Designing a minibinder against EspG

The target was the ESX secretion-associated protein EspG, from Actinomycetes.

Target sequence: MTSPELRFRLPGRWYSVDLAGGDATAASVRRIAKDAVGVADDRAPERARVRRQLEEAVAAGAQGDVRAIMFATEIAAGTPLPVTLLVFEPADLRMSPAIGTAPQTVLKVMAEGLKQLDPAAHASMVEVRGPAGPALRTHRVEPVQDGSEADGTLRLVADYWIPVPGTKQMLMVRLSTPLGELENMMCALFDEFVAASYFRAEHPPSLRDELFAARS

Starting binder sequence: ARELFREALQIYAEERRAASADETPEERRERRARYRRRLREVGERWAAAGDGDGSPEEIMRELRELDRR

Folding the sequences together gives this model.
Amino acid sequence: MTSPELRFRLPGRWYSVDLAGGDATAASVRRIAKDAVGVADDRAPERARVRRQLEEAVAAGAQGDVRAIMFATEIAAGTPLPVTLLVFEPADLRMSPAIGTAPQTVLKVMAEGLKQLDPAAHASMVEVRGPAGPALRTHRVEPVQDGSEADGTLRLVADYWIPVPGTKQMLMVRLSTPLGELENMMCALFDEFVAASYFRAEHPPSLRDELFAARS
Amino acid sequence: ARELFREALQIYAEERRAASADETPEERRERRARYRRRLREVGERWAAAGDGDGSPEEIMRELRELDRR
């Protein structure tokens, strides 16, 4: 029996990075940059920028237990909305056996822990609800380094903590955008992405899945 | 609220096109400062609009309509 899988219903064209590692991941990053930007010679600076953004996301994912990296440059043809989405499955956040597995209980324990460590973040947390159950968001706005600090723009990073139903495991979904000056508007949009997400908690393993698991 | 979201995306698109232009460091700094100010002003108008939080559902509906075009 496999754990439930978090699924997203996202508008626009999204690319998933191949996380098989090594050469496969690097090739995936190059392919995404070409697919998203095109191959024209005068677009080479933009392809390089997209590649660097994806490489940074891969590096950030490698520091945690990343499960998915997805990327969009526009939400509809001709309508730019750059968003990076990472899904982490942090092994270190399993809860003790004493607290049960109800999602609200898991989030309450996490929120109480954060209250101790960062009361301001706790006070500003926002709950998001949808088919996946409850989630808690924290966010930050940080400068993007591209030269002098006076010339930087802002990036928004929003982290969503989402209990996996029937388990003591959490997922952490990180959404980011270079539209950091629009903190509240972008948080509202990202809340909708998470509110539309869902778990496939009732998906049984296929025969193929079972045979594959027996081999590993 | 939808028109403010579209305005924000237009400001971003203009910055991306300008970012590929050959320009001096001073010109780039001034362009980025103007971009940041324009976005902040859109965000303030969005927050101040009363109905300006715009339901998240309305924003998603707009994005899905644009996606279908």
């Amino acid at each position: 029996m496999t754990s439930p899988e978090l699924r997203f219903r996202l508008p626009g064209r999204w690319y998933s990075v191949d996380l098989a590692g090594g050469d496969a991941t690097a090739a995936s990053v190059r392919r995404i940059a070409k697919d998203a930007v095109g191959v024209a010679d005068d677009r080479a600076p933009e392809r390089a920028r997209v590649r660097r953004q994806l490489e940074e996301a891969v590096a950030a994912g490698a520091q945690g237990d990343v499960r998915a990296i997805m990327f969009a440059t526009e939400i509809a043809a001709g309508t730019p909305l750059p968003v990076t989405l990472l899904v982490f499955e942090p092994a270190d956040l399993r809860m003790s056996p004493a607290i049960g597995t109800a999602p609200q209980t898991v989030l309450k324990v996490m929120a109480e822990g954060l209250k101790q460590l960062d009361p301001a973040a706790h006070a500003s947390m926002v709950e998001v609800r949808g088919p996946a159950g409850p989630a808690l968001r924290t966010h930050r706005v940080e400068p993007v380094q591209d030269g002098s600090e006076a010339d930087g723009t802002l990036r928004l990073v929003a982290d969503y903590w989402i209990p996996v139903p029937g388990t003591k495991q959490m997922l952490m979904v990180r959404l980011s955008t270079p539209l950091g000056e629009l903190e509240n508007m972008m948080c509202a949009l990202f809340d909708e992405f998470v509110a539309a997400s869902y778990f496939r908690a009732e998906h049984p393993p296929s025969l193929r899945d079972e045979l594959f698991a027996a081999r590993s | 609220a939808r028109e403010l979201f579209r305005e924000a995306l237009q400001i971003y698109a203009e910055e991306r096109r300008a970012a590929s232009a050959d320009e001096t460091p001073e010109e780039r700094r001034e362009r980025r400062a103007r971009y940041r100010r324009r976005l902040r002003e859109v965000g303030e108008r969005w927050a101040a609009a009363g109905d300006g939080d715009g339901s998240p559902e309305e924003i998603m509906r707009e994005l899905r309509e644009l996606d279908r075009r």

All the structures and binding effects described here were predicted by computer, and none was measured.

Trial 1 made two changes to the binder, A8M and R40M, and ranked worse than the starting design, which remained the incumbent, or best so far. Ala8 in helix 1 had only grazed the target's Leu182 and Met185, as Arg40 in helix 2 had its Glu181. The variant could not be placed reliably, so crowding by the longer side chain at position 8 is only a guess.

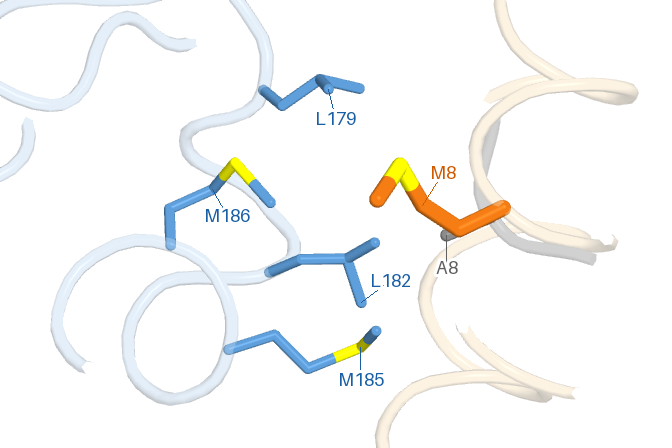
A8M is shown with the old side chain in gray, the new one in orange, and target residues Leu179, Leu182, Met185 and Met186 in blue. Each close-up shows one of several predicted models, with close polar atoms joined by dashes; some don't hold up in repeat predictions, and the text doesn't count them.

Trial 2 combined L39H, W46I and L63W and ranked about the same, so none was kept. In helix 3, Trp63 retained leucine's contacts with the target's Pro11 and Ile75 and added Leu81 and Leu189. In helix 2, His39 picked up the target's Leu179, while the smaller Ile46 held its Met185 but lost Asn184 and Ala188. Gains and losses in packing may have cancelled out.

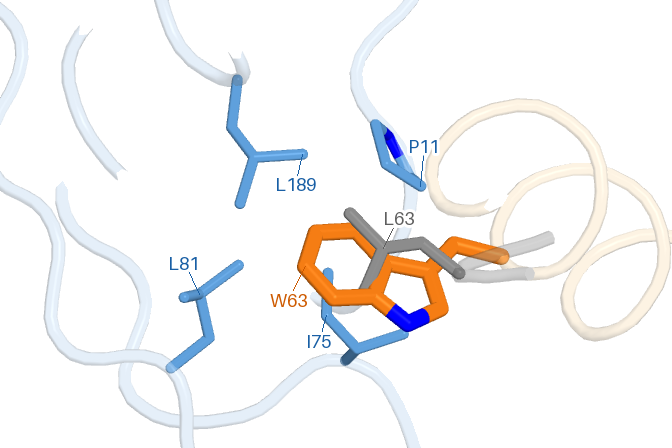
L63W is shown among the target's Pro11, Ile75, Leu81 and Leu189.

With L9W and R61E, trial 3 ranked better and became the incumbent. Leu9 in helix 1 had rested on the target's Leu81, whereas Trp9 reached its Pro80, Pro82 and Pro178. Proline rings sit well against a broad aromatic face. Position 61 in helix 3 made no lasting contact before or after, so the tryptophan was the likelier cause, though this trial did not separate them.

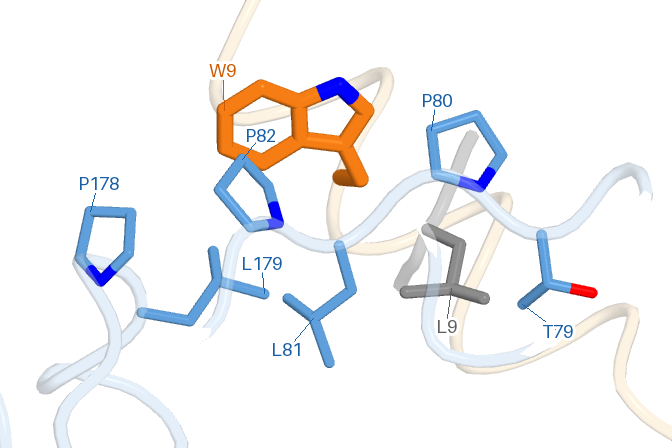
L9W appears beside the target's Pro80, Leu81, Pro82 and Pro178.

Trial 4, R2K, left the ranking essentially level and was not adopted. Arg2, at the start of helix 1, had merely brushed the target's Thr79, and lysine found no consistent partner. Exchanging one positive side chain for another at the edge of the interface apparently mattered little.

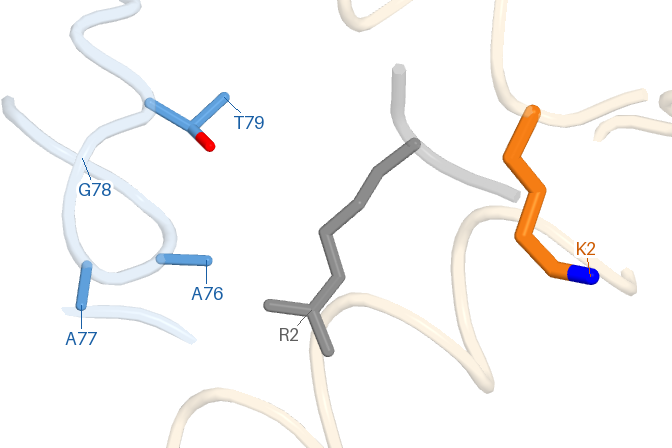
R2K is shown near the target loop from Ala76 to Thr79.

Y35M, E57R and L66M came together in trial 5, which ranked far worse. In the incumbent, Tyr35 of helix 2 lay against the target's Glu181, Glu57 of helix 3 sat by its Glu192, and the binder's Leu66 had no regular partner. Losing the tyrosine ring may have hurt, but without a dependable model of the new complex, no single change could be blamed.

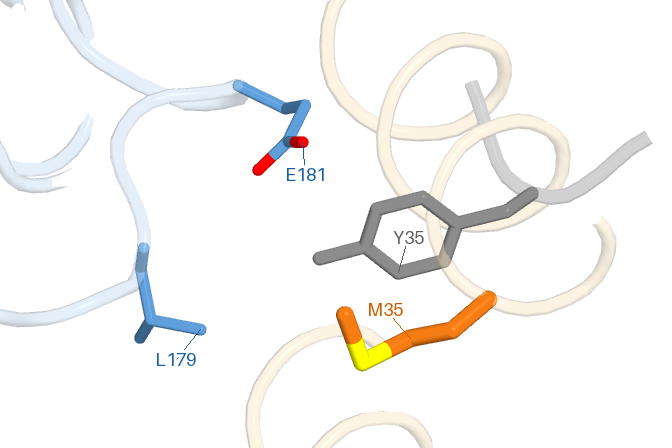
Y35M is drawn with the target's Leu179 and Glu181.

Trial 6 paired F5T with W46V and also ranked far worse. Phe5 in helix 1 had covered the target's Met185, Met186 and Leu189, and Trp46 in helix 2 its Asn184, Met185 and Ala188. No convincing bound arrangement emerged for the variant. Two short, branched side chains probably could not cover this largely hydrophobic target helix as the rings had.

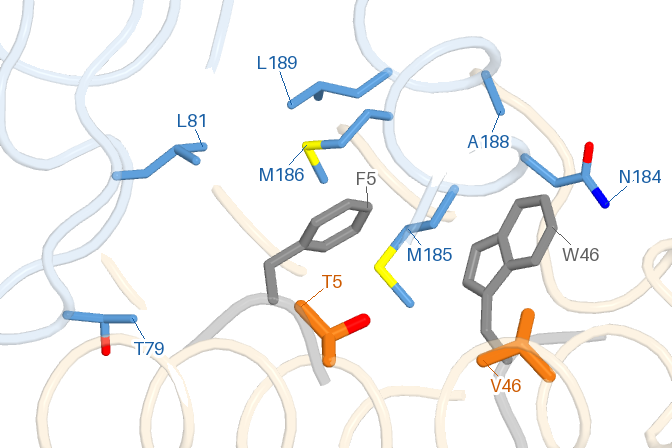
F5T and W46V are shown with target residues including Asn184, Met185, Met186, Ala188 and Leu189.

In trial 7, W9L and R16L gave a design that ranked worse. Back as leucine, binder position 9 touched the target's Thr79 and Leu81 instead of the prolines. Farther along helix 1, Leu16 leaned on the target's Arg49 without the like-charge pairing that Arg16 had brought. Any relief there seems to have been outweighed by the lost tryptophan packing.

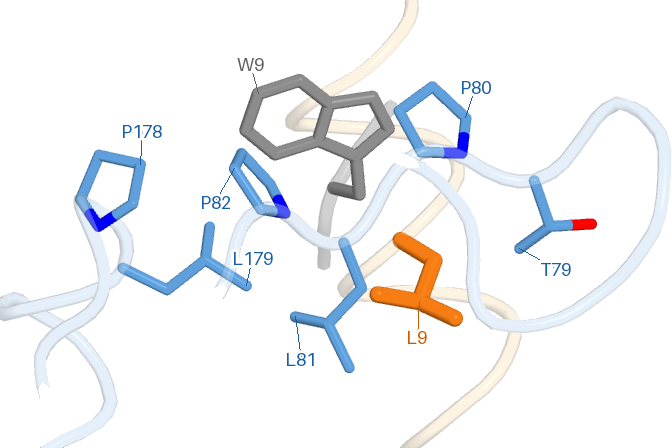
W9L appears with the target's Thr79, Pro80, Leu81, Pro82 and Pro178.

Trial 8 made the single change L63V, ranked better and was carried forward. Leu63 in helix 3 had contacted the target's Pro11, Ile75 and Ala76, while Val63 settled along its Arg9, Leu10 and Pro11. The binder's Ile59 also gained the target's Leu189. The shorter side chain may have let helix 3 seat more comfortably against the loop around Pro11.

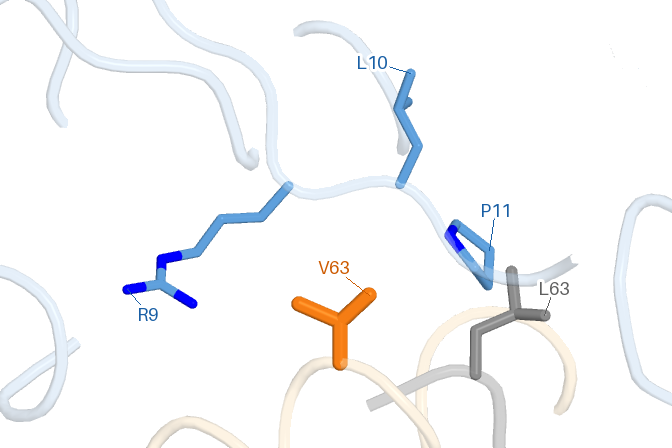
L63V is shown by the target's Arg9, Leu10 and Pro11, with the old binder overlaid on the new pose.

Trial 9 introduced A19K and P56S, and the result ranked far worse. Ala19, in a binder loop, had touched the target's Glu149, but lysine held no contact despite its opposite charge. Pro56 in helix 3 had nestled against the target's Ala188, Leu189 and Glu192, which serine only skimmed. Both changes removed packing, so either could have been responsible.

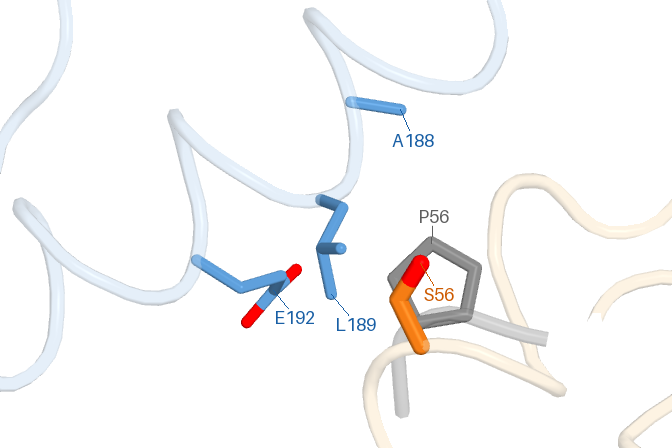
P56S is drawn beside the target's Ala188, Leu189 and Glu192.

W46F alone, in trial 10, ranked on a par with the incumbent and was not retained. Phe46 in helix 2 still lay on the target's Met185 and Ala188, giving up only Asn184. A single ring therefore seemed enough for the hydrophobic part of this patch.

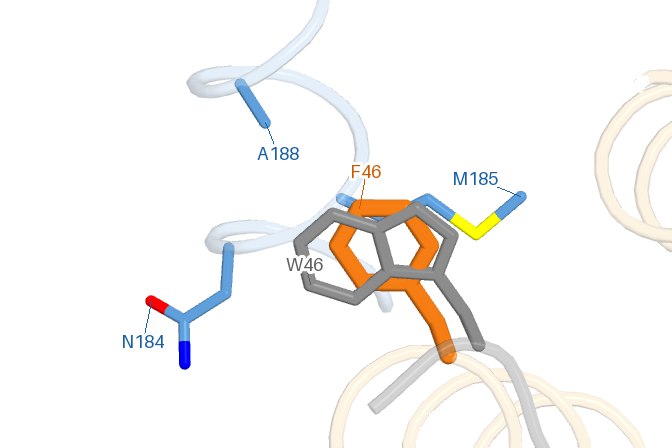
W46F appears against the target's Asn184, Met185 and Ala188.

Trial 11, with Y12L and I59Y, ranked worse. Tyr12 in helix 1 had lain on the target's Pro178 and Leu179, and leucine exchanged Pro178 for Pro80. Ile59 in helix 3 had fitted among the target's Pro11, Ile75 and Leu189, but tyrosine kept only a glancing touch on Leu189. The binder shifted as a whole, perhaps because one site lost a useful ring or the other could not accommodate one.

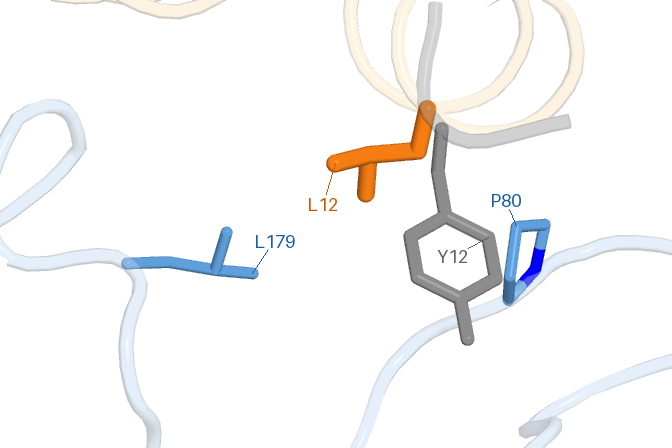
Y12L is shown with the target's Pro80 and Leu179, the old binder superimposed on the new pose.

Trial 12 brought together V42L, W46F and E57R. It ranked better, and all three entered the incumbent. In helix 2, Leu42 extended valine's contact with the target's Met185 to include Leu182, while Phe46 behaved as before. In helix 3, Arg57 formed a salt bridge with the target's Glu192, where Glu57 had set negative charge beside negative charge. Since W46F alone had been neutral, the fuller packing, the charge reversal or both probably helped. The result also suggested that E57R was not by itself the trouble in trial 5.

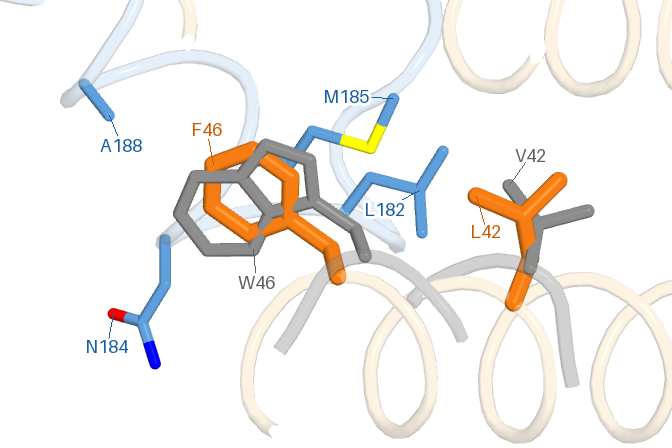
W46F and V42L are drawn with the target's Leu182, Asn184, Met185 and Ala188.

The changes in trial 13 were R32I, V63L and R64Y, which together ranked far worse. Arg32 in helix 2 had hydrogen bonded to the backbone of the target's Asp151, something an isoleucine side chain cannot do. Leu63 turned back toward the target's Ile75 and Ala76, and the previously unengaged position 64 took over its Arg9, Leu10 and Pro11. The missing bond or the rearrangement along helix 3 could explain the drop.

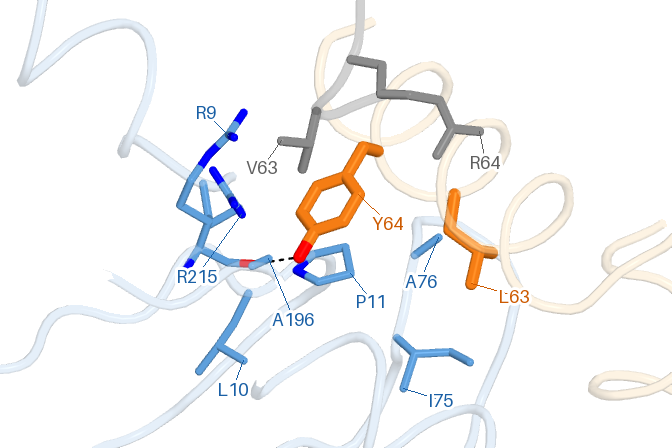
V63L and R64Y appear with target residues including Arg9, Leu10, Pro11, Ile75 and Ala76, the old binder laid over the new pose.

Trial 14 tested P56G alone, and it ranked worse. Glycine lost proline's packing against the target's Ala188 and Leu189 and scarcely reached Glu192. Along the same helix, the binder's Glu62 lost its hold on the target's Pro11 and Gly12. Proline likely supplied both a compact nonpolar surface and a rigid start to helix 3, which neither glycine nor the earlier serine could match.

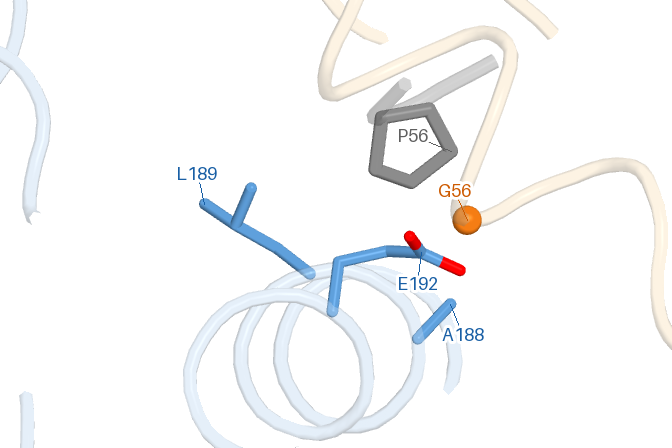
P56G is shown next to the target's Ala188, Leu189 and Glu192.

W9L returned by itself in trial 15 and ranked far worse. Once again Leu9 met the target's Thr79 and Leu81 in place of Pro80, Pro82 and Pro178. The binder moved, and its Arg6 lost a hydrogen bond to the backbone of the target's Gly78. This isolated the value of Trp9, whose broad ring appeared to anchor helix 1 on the prolines.

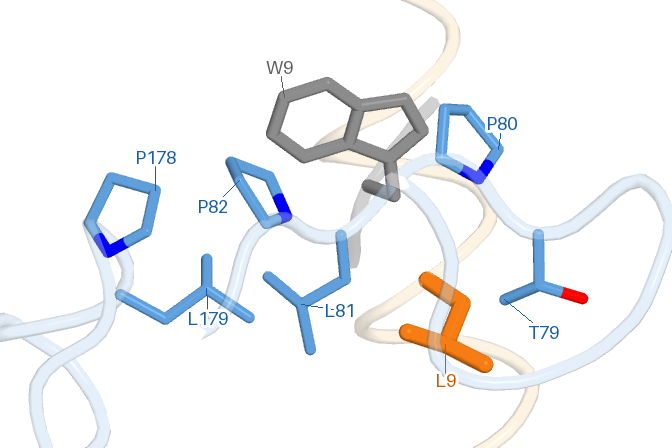
W9L is drawn against the target's Thr79 to Pro82 loop, Pro178 and Leu179.

Trial 16 combined R16L and R64Y, ranked better and supplied the new incumbent. Leu16 rested on the target's Glu149 and Ala150, removing a positive charge from beside its Arg49. Tyr64 reached the target's Ala196, where Arg64 had made no sustained contact, and the binder's Arg6 gained a hydrogen bond to the target's Thr79. Less repulsion and added packing were both plausible contributors. Each change had earlier appeared in a design that ranked lower, but this time Trp9, Arg32 and Val63 were intact.

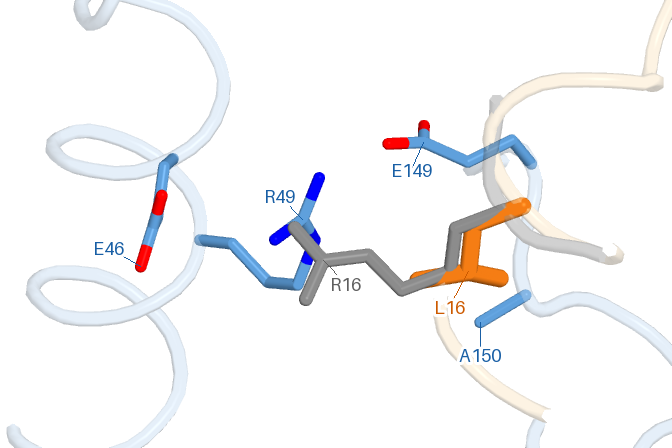
R16L appears among the target's Glu46, Arg49, Glu149 and Ala150.

R36V and F46Y, both in helix 2, made up trial 17, which ranked far worse. Val36 touched the target's Glu181 but could not replace arginine's hydrogen bond to the backbone of its Gly152. Tyr46 kept the target's Met185 and traded Ala188 for Asn184. Position 46 had tolerated both tryptophan and phenylalanine, which pointed toward the lost arginine, although a cost from the new hydroxyl could not be excluded.

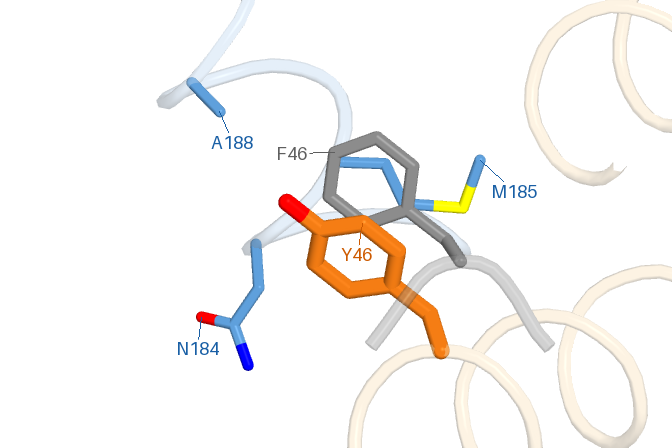
F46Y is shown beside the target's Asn184, Met185 and Ala188.

Trial 18 made the changes F5L, R32I and D67Q and ranked worse. Leu5 touched the target's Thr79 and Met185, giving up phenylalanine's reach to Ile75, Met186 and Leu189. Ile32 again lacked the bond to the target's Asp151 backbone. In helix 3, Gln67 made a hydrogen bond to the target's Arg9 where aspartate had made a salt bridge. Any of these might have weakened predicted binding.

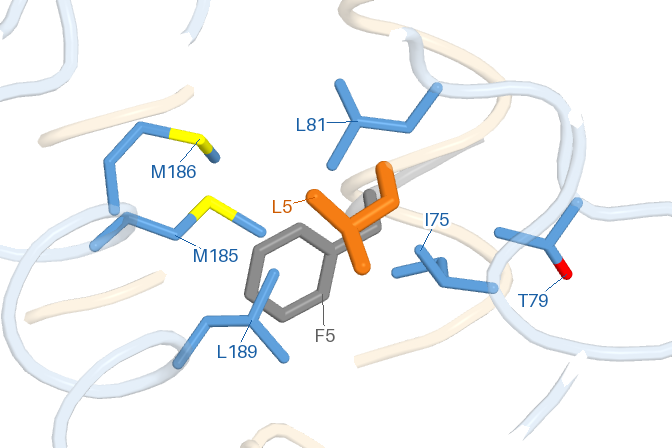
F5L is drawn with the target's Ile75, Thr79, Met185, Met186 and Leu189.

The best design overall came from trial 16. It carried L9W, R16L, V42L, W46F, E57R, R61E, L63V and R64Y, ranked far better than the start, and had a confidently predicted interface.

Final binder sequence: ARELFREAWQIYAEELRAASADETPEERRERRARYRRRLRELGERFAAAGDGDGSPREIMEEVYELDRR

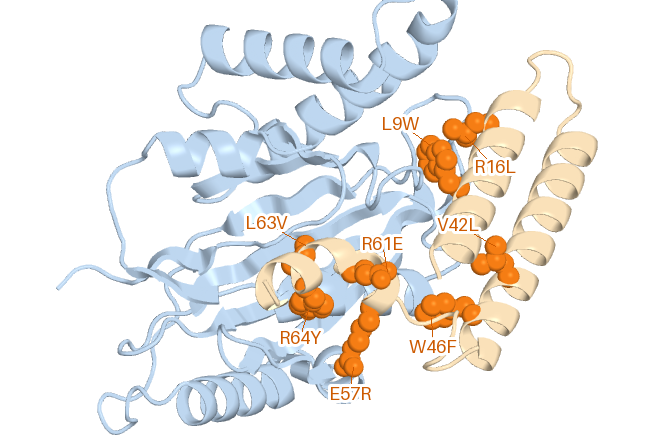
The whole final complex is shown with the target in pale blue, the binder in pale orange, and side chains that differ from the start as orange spheres.

For this target, the predictions favored broad hydrophobic cover from its Leu179 to Leu189, supplied by the binder's Phe5, Tyr12, Leu39, Leu42, Ile59 and either phenylalanine or tryptophan at 46. The clearest preferences came from single changes to the binder: tryptophan at 9 against the target's Pro80 and Pro82, proline at 56 against its Ala188 and Leu189, and compact valine at 63 beside its Pro11.

Around that core, the evidence came from combined changes and was less certain. It favored binder arginines at 32 and 36 to bond with the target backbone at Asp151 and Gly152, Arg57 opposite the target's Glu192, Asp67 opposite its Arg9, an uncharged leucine at binder position 16, and tyrosines at 35 and 64. The predictions argued against shrinking the binder's rings at 5, 9 or 12, placing a bulky ring at 59, replacing Pro56, or trading the backbone-binding arginines for short hydrophobic side chains.